The site on this target, a plasmid stabilization system protein from Planctomycetia, poses a problem of mixed chemistry. Its helices display leucines, alanines and tyrosines among polar and charged side chains, so a binder has to cover greasy surface while finding partners for the polar groups it buries.

The target sequence is: MSFRLNVTNRARDDITRNASWWAENHSLDEALTWYDSVYDQLNELLAFPESHGLAAENDAFPYELREKLVGGKKRTYRAIFTIEGAEIRVLTIRRAAQRAITPDDA

The starting design, a 92-residue helical minibinder, is: DEKKIYKKIIAALISIFFYVLQEFRDEPDNEDGYKTEEEKEEKLEKFIKALEELLEIVEEADDEDEEEREALKKLIKKILKALKKRLEKRKQ

Computed backbone of the complex, before any changes:
């Protein structure tokens, strides 16, 4: 089975906002490195998406949520995604320290 | 506060830059992928030209906010370098 990656508008906005934070608080070079790393790590989902564990919020959702840690060592981010058939939908990118998401957030 | 105008421009430009990078990554939505890819490159080239014109305007500016103005110049130059590198890589 061949999977496809769908980075939702919410997740794209999260990436832009966090990359902007890196550029403003560190440097554009670091922001670009972070940005590229996140996308490389999201593309890694295409190989074995079910190998990534369930998100902590999974029991609060009516469908299965999984997560992958992305973004590197300085600040850990959670890429929260679901699998629907051949589609991997990345719902949001959040800092690991942020509050748990709810179905209304997705 | 007028001292914050350059900071607001810098923040806006950073957000626009990453939005442009996101559009450049998007796969074509329509059946005419050739047109869509060519249109994306044309839009990116127009954005680069607009940034070059903005840089000229900022370089000619003579105001009291020199530190912030220099920060904006540096940002524009870095954005231009990053965009041109990505455009050249894609054409290869």
């Amino acid at each position: 089975m061949s999977f496809r990656l769908n980075v939702t508008n919410r997740a794209r906005d999260d990436i832009t906002r966090n990359a902007s934070w890196w550029a403003e608080n560190h440097s554009l070079d670091e922001a670009l490195t972070w940005y590229d790393s996140v996308y490389d790590q999201l593309n890694e989902l295409l190989a074995f998406p079910e190998s990534h564990g369930l998100a902590a919020e999974n029991d609060a959702f009516p469908y299965e949520l999984r997560e992958k840690l992305v973004g590197g060592k300085k600040r850990t981010y959670r890429a929260i995604f679901t699998i629907e058939g051949a589609e991997i939908r990345v719902l949001t990118i959040r800092r690991a320290a942020q509050r748990a998401i709810t179905p209304d957030d997705a | 506060d007028e001292k914050k105008i350059y900071k607001k421009i810098i923040a806006a430009l950073i957000s626009i830059f990453f939005y442009v990078l996101q559009e450049f990554r998007d796969e074509p939505d329509n059946e005419d992928g050739y047109k869509t890819e060519e249109e994306k490159e044309e839009k990116l080239e127009k954005f680069i030209k607009a940034l070059e014109e903005l840089l000229e305007i900022v370089e000619e500016a003579d105001d009291e906010d020199e530190e912030e103005r220099e920060a904006l110049k540096k940002l524009i130059k870095k954005i231009l370098k990053a965009l041109k590198k990505r455009l050249e890589k894609r054409k290869q």

All structures here are models, and every verdict on binding comes from calculation rather than experiment.

The binder's first helix makes most of the starting interface. Its Ile14 rests on the target's Ser20 and Ala23, Phe17 on Leu28 and Leu32, and Phe18 on a patch spanning Thr16 to Tyr35. Further along, binder Leu21, Gln22 and Arg25 gather around target Tyr35. From the third helix, Lys78 touches target Leu28 and Arg86 forms a salt bridge with target Asp36. Each variant is made from, and compared with, the best design so far, called the template.

With D29I/K49A/K78Q, computed binding goes up. Binder positions 29, in a loop, and 49, in the second helix, have no lasting target contact before or after. Gln78 only grazes target Leu28, where the lysine packed, while binder Gln22 picks up target Ile15. These small shifts do not clearly explain the gain, and no one substitution can be credited. All three enter the template.

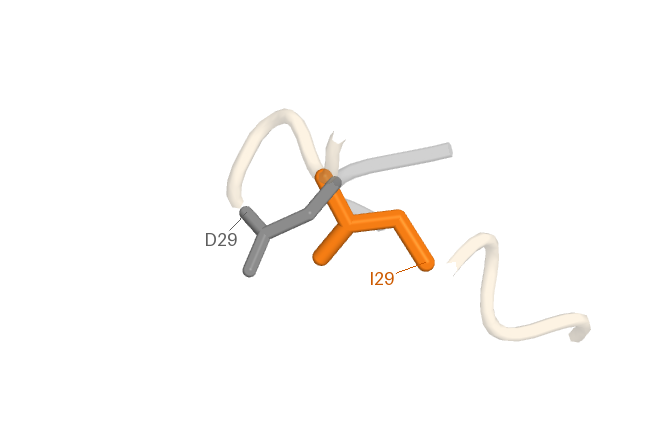
D29I, with no target residue near enough to draw; in the close-ups, old side chains are gray, new ones orange and target residues blue. Here and below, any dashes link polar atoms that lie close in one sampled model; the discussion ignores those that don't recur across predictions.

F17W/R25Q/E27M brings a large predicted loss. Trp17 keeps the phenylalanine's partners, Gln25 adds a hydrogen bond to target Tyr35, and the loop's Met27 reaches target Leu5, Val7 and Tyr39. Despite these additions, binder Phe18 loses target Leu28. The bulkier tryptophan may be disturbing its neighbor, though the three effects cannot be separated.

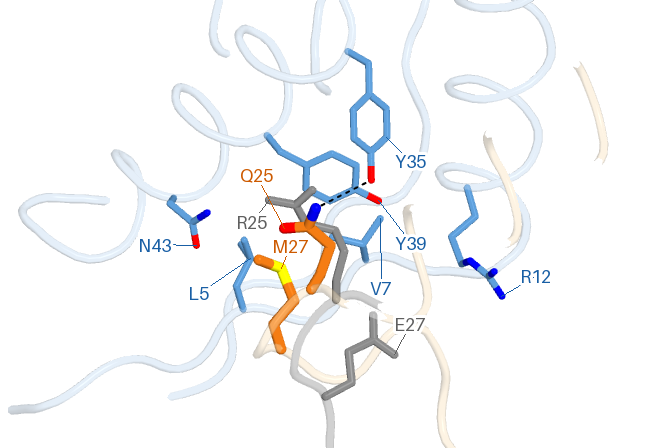
R25Q and E27M with target Leu5, Val7, Arg12, Tyr35, Tyr39 and Asn43.

I79M leaves predicted binding essentially unchanged. Either side chain, on the third helix, just brushes target Leu28, and a hydrogen bond from binder Ser15 to target Ser20 disappears at no evident cost. The template keeps isoleucine.

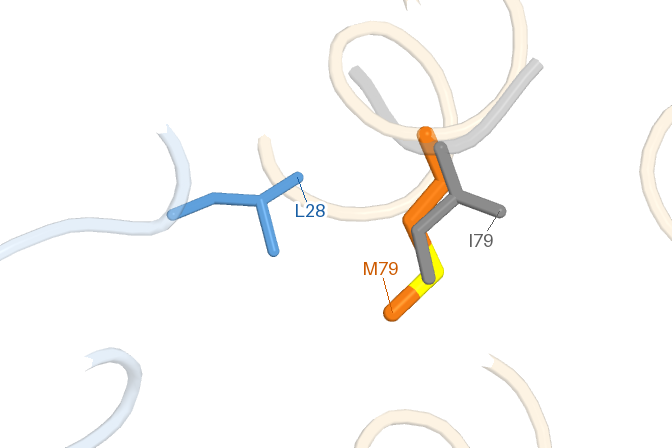
I79M beside target Leu28.

R25E is predicted to stabilize the complex. At the end of the first helix, the arginine packed on target Tyr39; the glutamate gives that up and lies near target Asp36, a seemingly unfavorable pairing of like charges. The compensation may lie elsewhere: binder Asp26 gains a salt bridge to target Arg12, Phe18 adds target Ser20, and Gln22 trades target Ile15 for Thr16, although binder Ser15 and Leu21 each lose a hydrogen bond. Perhaps the charge reversal helps this end of the helix settle against Arg12. Glu25 joins the template.

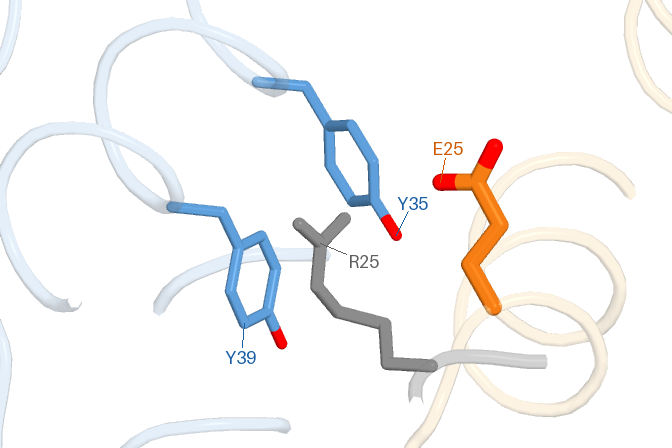
R25E with target Tyr35 and Tyr39.

Computed binding goes down sharply with Q22G. The glutamine packed against target Arg12, Thr16, Tyr35 and Tyr39, and hydrogen-bonded to both the Arg12 backbone and Tyr39. Glycine offers only a backbone hydrogen bond to Tyr35, and binder Tyr19 also lets go of target Asp13 and Thr16. The missing side chain is the likely cause, perhaps compounded by glycine's weak preference for helices.

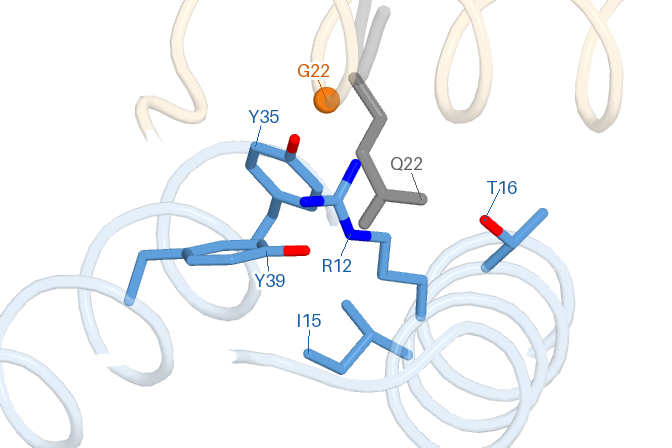
Q22G among target Arg12, Ile15, Thr16, Tyr35 and Tyr39.

For A11S/Q22I/L75H, predicted binding is greatly reduced. Ser11, in the first helix, gains a hydrogen bond to target Glu24, while His75, in the third, loses the leucine's faint touch on target Leu28. Ile22 packs on target Arg12, Ile15 and Tyr35, but its side chain cannot make the glutamine's hydrogen bonds, a plausible contributor to the loss.

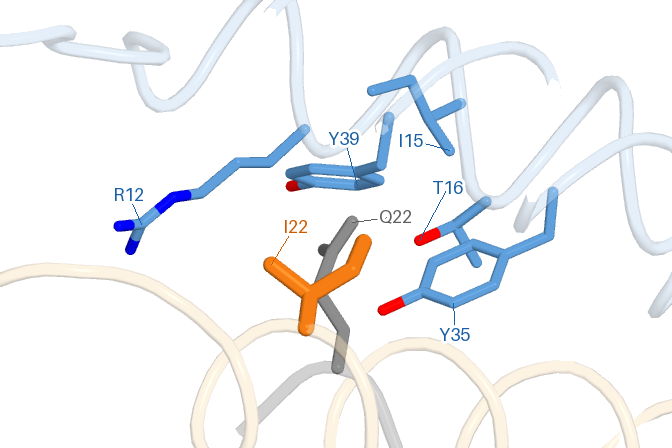
Q22I with target Arg12, Ile15, Thr16, Tyr35 and Tyr39.

K81E makes no appreciable difference to computed binding. Neither side chain at this third-helix position engages the target, which probably explains why reversing the charge matters so little. Lys81 stays.

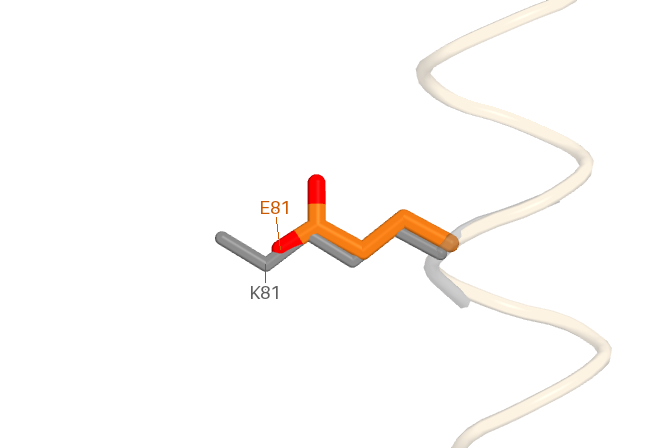
K81E, with no target residue close enough to show.

D26L/L75A/R86S is predicted to destabilize the complex severely. Leu26 still lies against target Arg12 but cannot pair with its charge, Ser86 no longer reaches target Asp36, and Ala75 withdraws from target Leu28. Binder Tyr19 loses its contacts too. Removing two salt bridges at once is a reasonable explanation, though their separate worth is unknown.

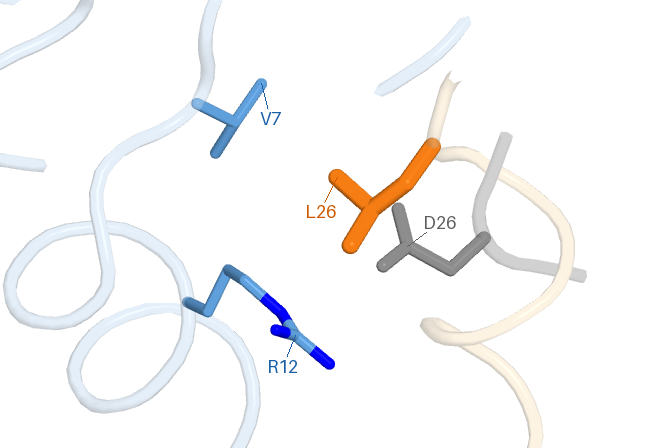
D26L near target Val7 and Arg12.

L21A/E23Q/Q78R produces a steep predicted loss. Ala21 still touches target Tyr35 and adds a backbone hydrogen bond, Gln23 skims target Arg12, and Arg78 packs on target Leu28 and forms a salt bridge with the target's Asp29. Meanwhile, binder Phe17, Phe18 and Tyr19 each shed a contact. A new ion pair at the edge apparently cannot make up for a less well-seated first helix.

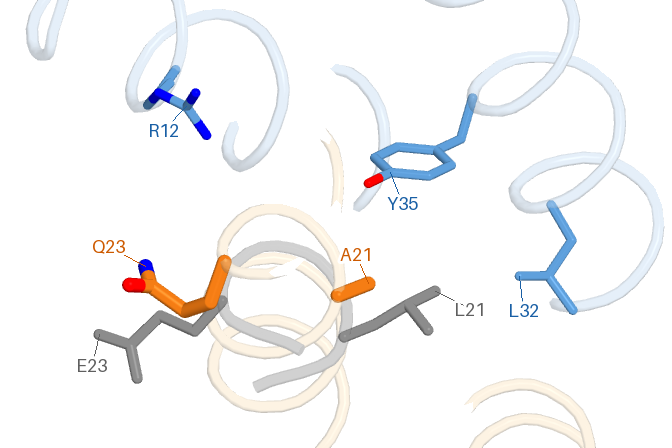
L21A and E23Q with target Arg12, Leu32 and Tyr35.

With S15I/Q78I/R86I, predicted binding is reduced. Ile15, on the binder's first helix, only grazes target Thr16 and Ser20, and Ile78 packs on target Leu28 where the glutamine hardly reached. Ile86 forfeits the salt bridge to target Asp36. The added hydrophobic surface may be poor compensation for that charge pair.

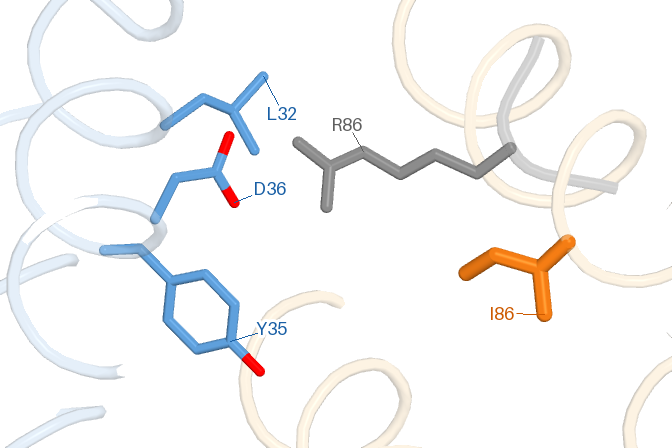
R86I with target Leu32, Tyr35 and Asp36.

Computed binding holds about steady with D63G. This loop position is out of contact with the target whether it carries aspartate or glycine, and the template is retained.

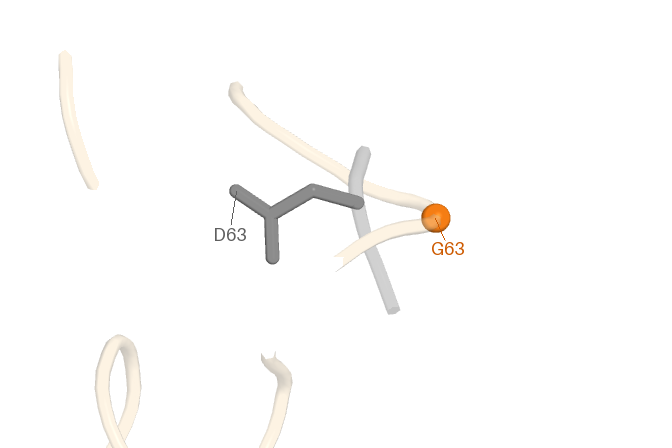
D63G, which has no target residue within drawing range.

L21I/Q22I/N30S gives a large predicted loss. Ile21 packs on target Tyr35 as the leucine did, and loop position 30 remains out of contact. Ile22 again gives up the hydrogen bonds to target Arg12 and Tyr39. That recurrence points toward position 22, though adjacent beta-branched residues could also strain the helix.

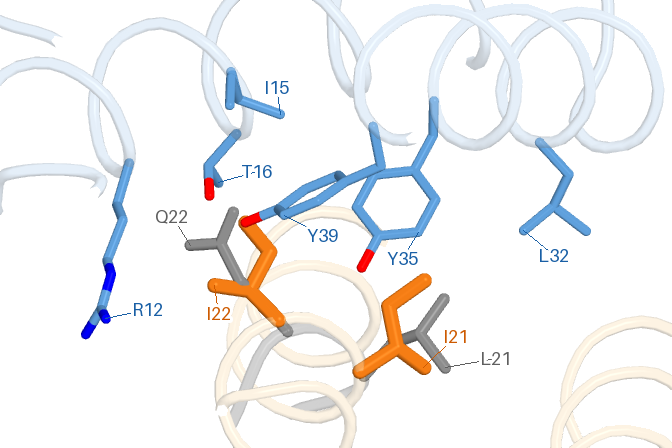
L21I and Q22I with target Arg12, Ile15, Thr16, Leu32, Tyr35 and Tyr39.

Under F18M/L21V/D26E, computed binding falls a long way. The variant cannot be placed reliably on the target, so its contacts are unknown. In the template, Phe18 covers target Thr16, Ala19, Ser20, Leu28, Ala31, Leu32 and Tyr35, and a flexible methionine may fill that space less well than a flat ring. Valine also shortens the side chain facing Tyr35, and glutamate lengthens the one paired with target Arg12.

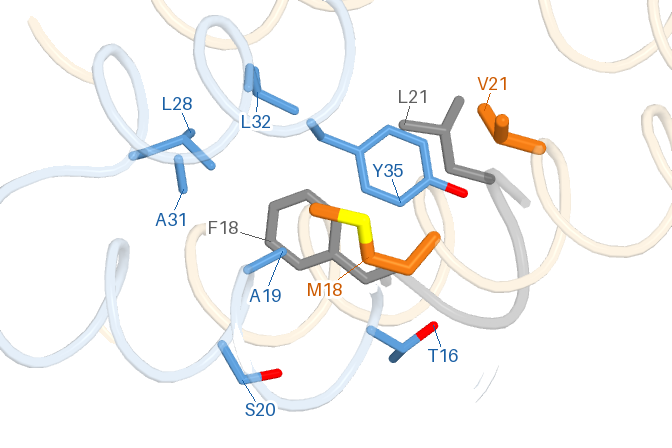
F18M and L21V with target Thr16, Ala19, Ser20, Leu28, Ala31, Leu32 and Tyr35.

S15T/F18Q/L21F is predicted to destabilize the complex greatly, and no trustworthy binding arrangement emerges. Threonine is a modest change at a marginal contact with target Ser20. More suspect are the polar amide introduced over Phe18's largely nonpolar patch and the bulky ring that replaces leucine beside target Tyr35.

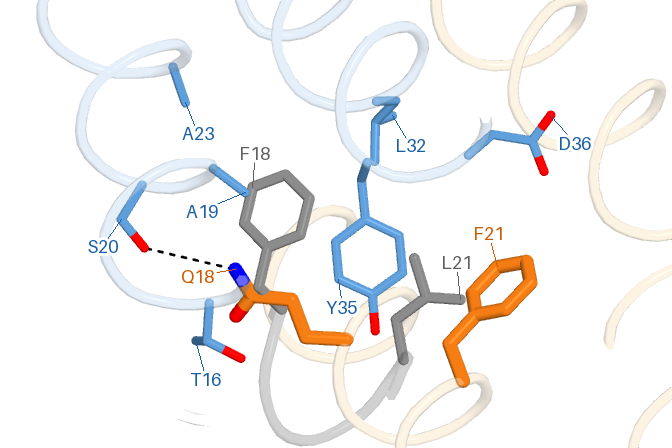
F18Q and L21F with target Thr16, Ala19, Ser20, Ala23, Leu32, Tyr35 and Asp36.

Q22D lowers computed binding. The aspartate looks well connected, with a salt bridge to target Arg12, packing on Thr16 and Tyr35, and hydrogen bonds to both target tyrosines. However, it is shorter than glutamine and cannot donate a hydrogen bond to the Arg12 backbone. That donor may matter, as may the cost of stripping water from a carboxylate.

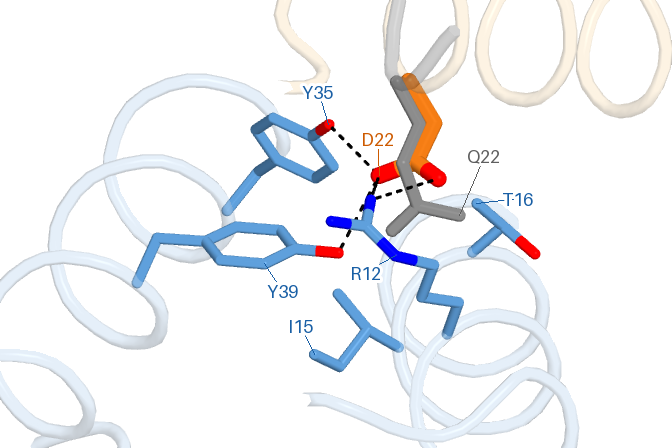
Q22D among target Arg12, Ile15, Thr16, Tyr35 and Tyr39.

F18Y/Q22I/L75R results in a heavy predicted loss. The modelled complex is too uncertain to read contacts from. Tyrosine adds a hydroxyl to the closely packed ring at 18, isoleucine removes the amide at 22, and arginine brings a charge near target Leu28. Any of these could contribute.

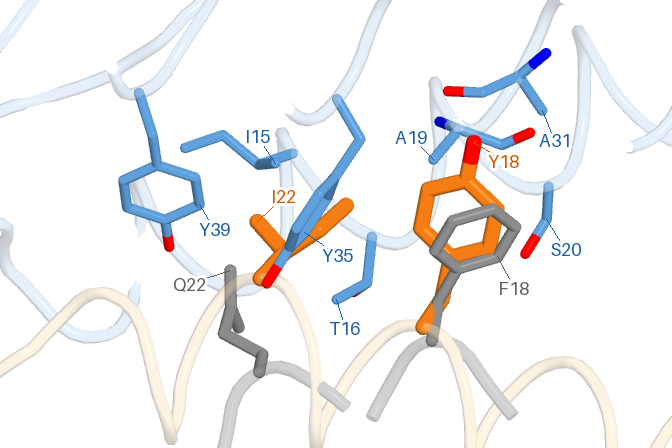
F18Y and Q22I laid onto the template's pose, with target Ile15, Thr16, Ala19, Ser20, Ala31, Tyr35 and Tyr39.

The best design overall is R25E/D29I/K49A/K78Q, with a confidently modelled interface and predicted binding far better than that of the start.

Its sequence is: DEKKIYKKIIAALISIFFYVLQEFEDEPINEDGYKTEEEKEEKLEKFIAALEELLEIVEEADDEDEEEREALKKLIKQILKALKKRLEKRKQ

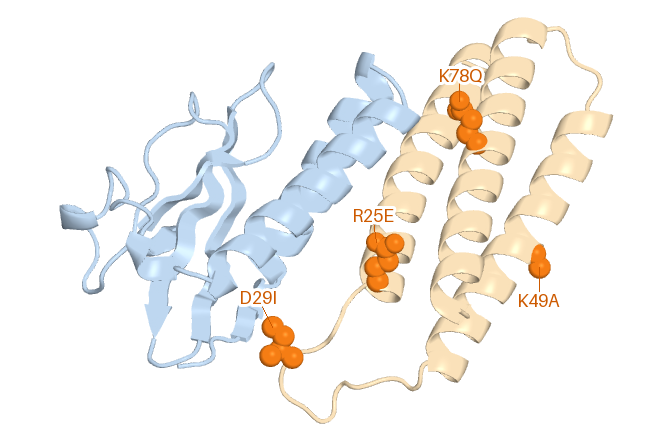
The final complex, with the target pale blue, the binder pale orange and side chains that differ from the start as orange spheres.

The predictions favor a binder whose first helix lays hydrophobic side chains along the target: Ile14 on Ser20 and Ala23, Phe17 on Leu28 and Leu32, Phe18 across the central patch, and Leu21 on Tyr35. Every variant replacing Phe18 loses a dependable modelled fit, although each carries other substitutions too. The most direct evidence concerns binder position 22, where glutamine, with its long neutral side chain bridging the target's Arg12 backbone and Tyr39, outperforms both glycine and aspartate.

Around this core, the models favor binder Tyr19 hydrogen-bonding to target Asp13 and Thr16, an acidic Asp26 facing target Arg12, a basic Arg86 facing target Asp36, and glutamate over arginine at binder position 25. Binder positions 63, 79 and 81 tolerate the changes tried. The predictions argue against exchanging the polar links for hydrophobic bulk, and against adding peripheral contacts at the expense of first-helix packing.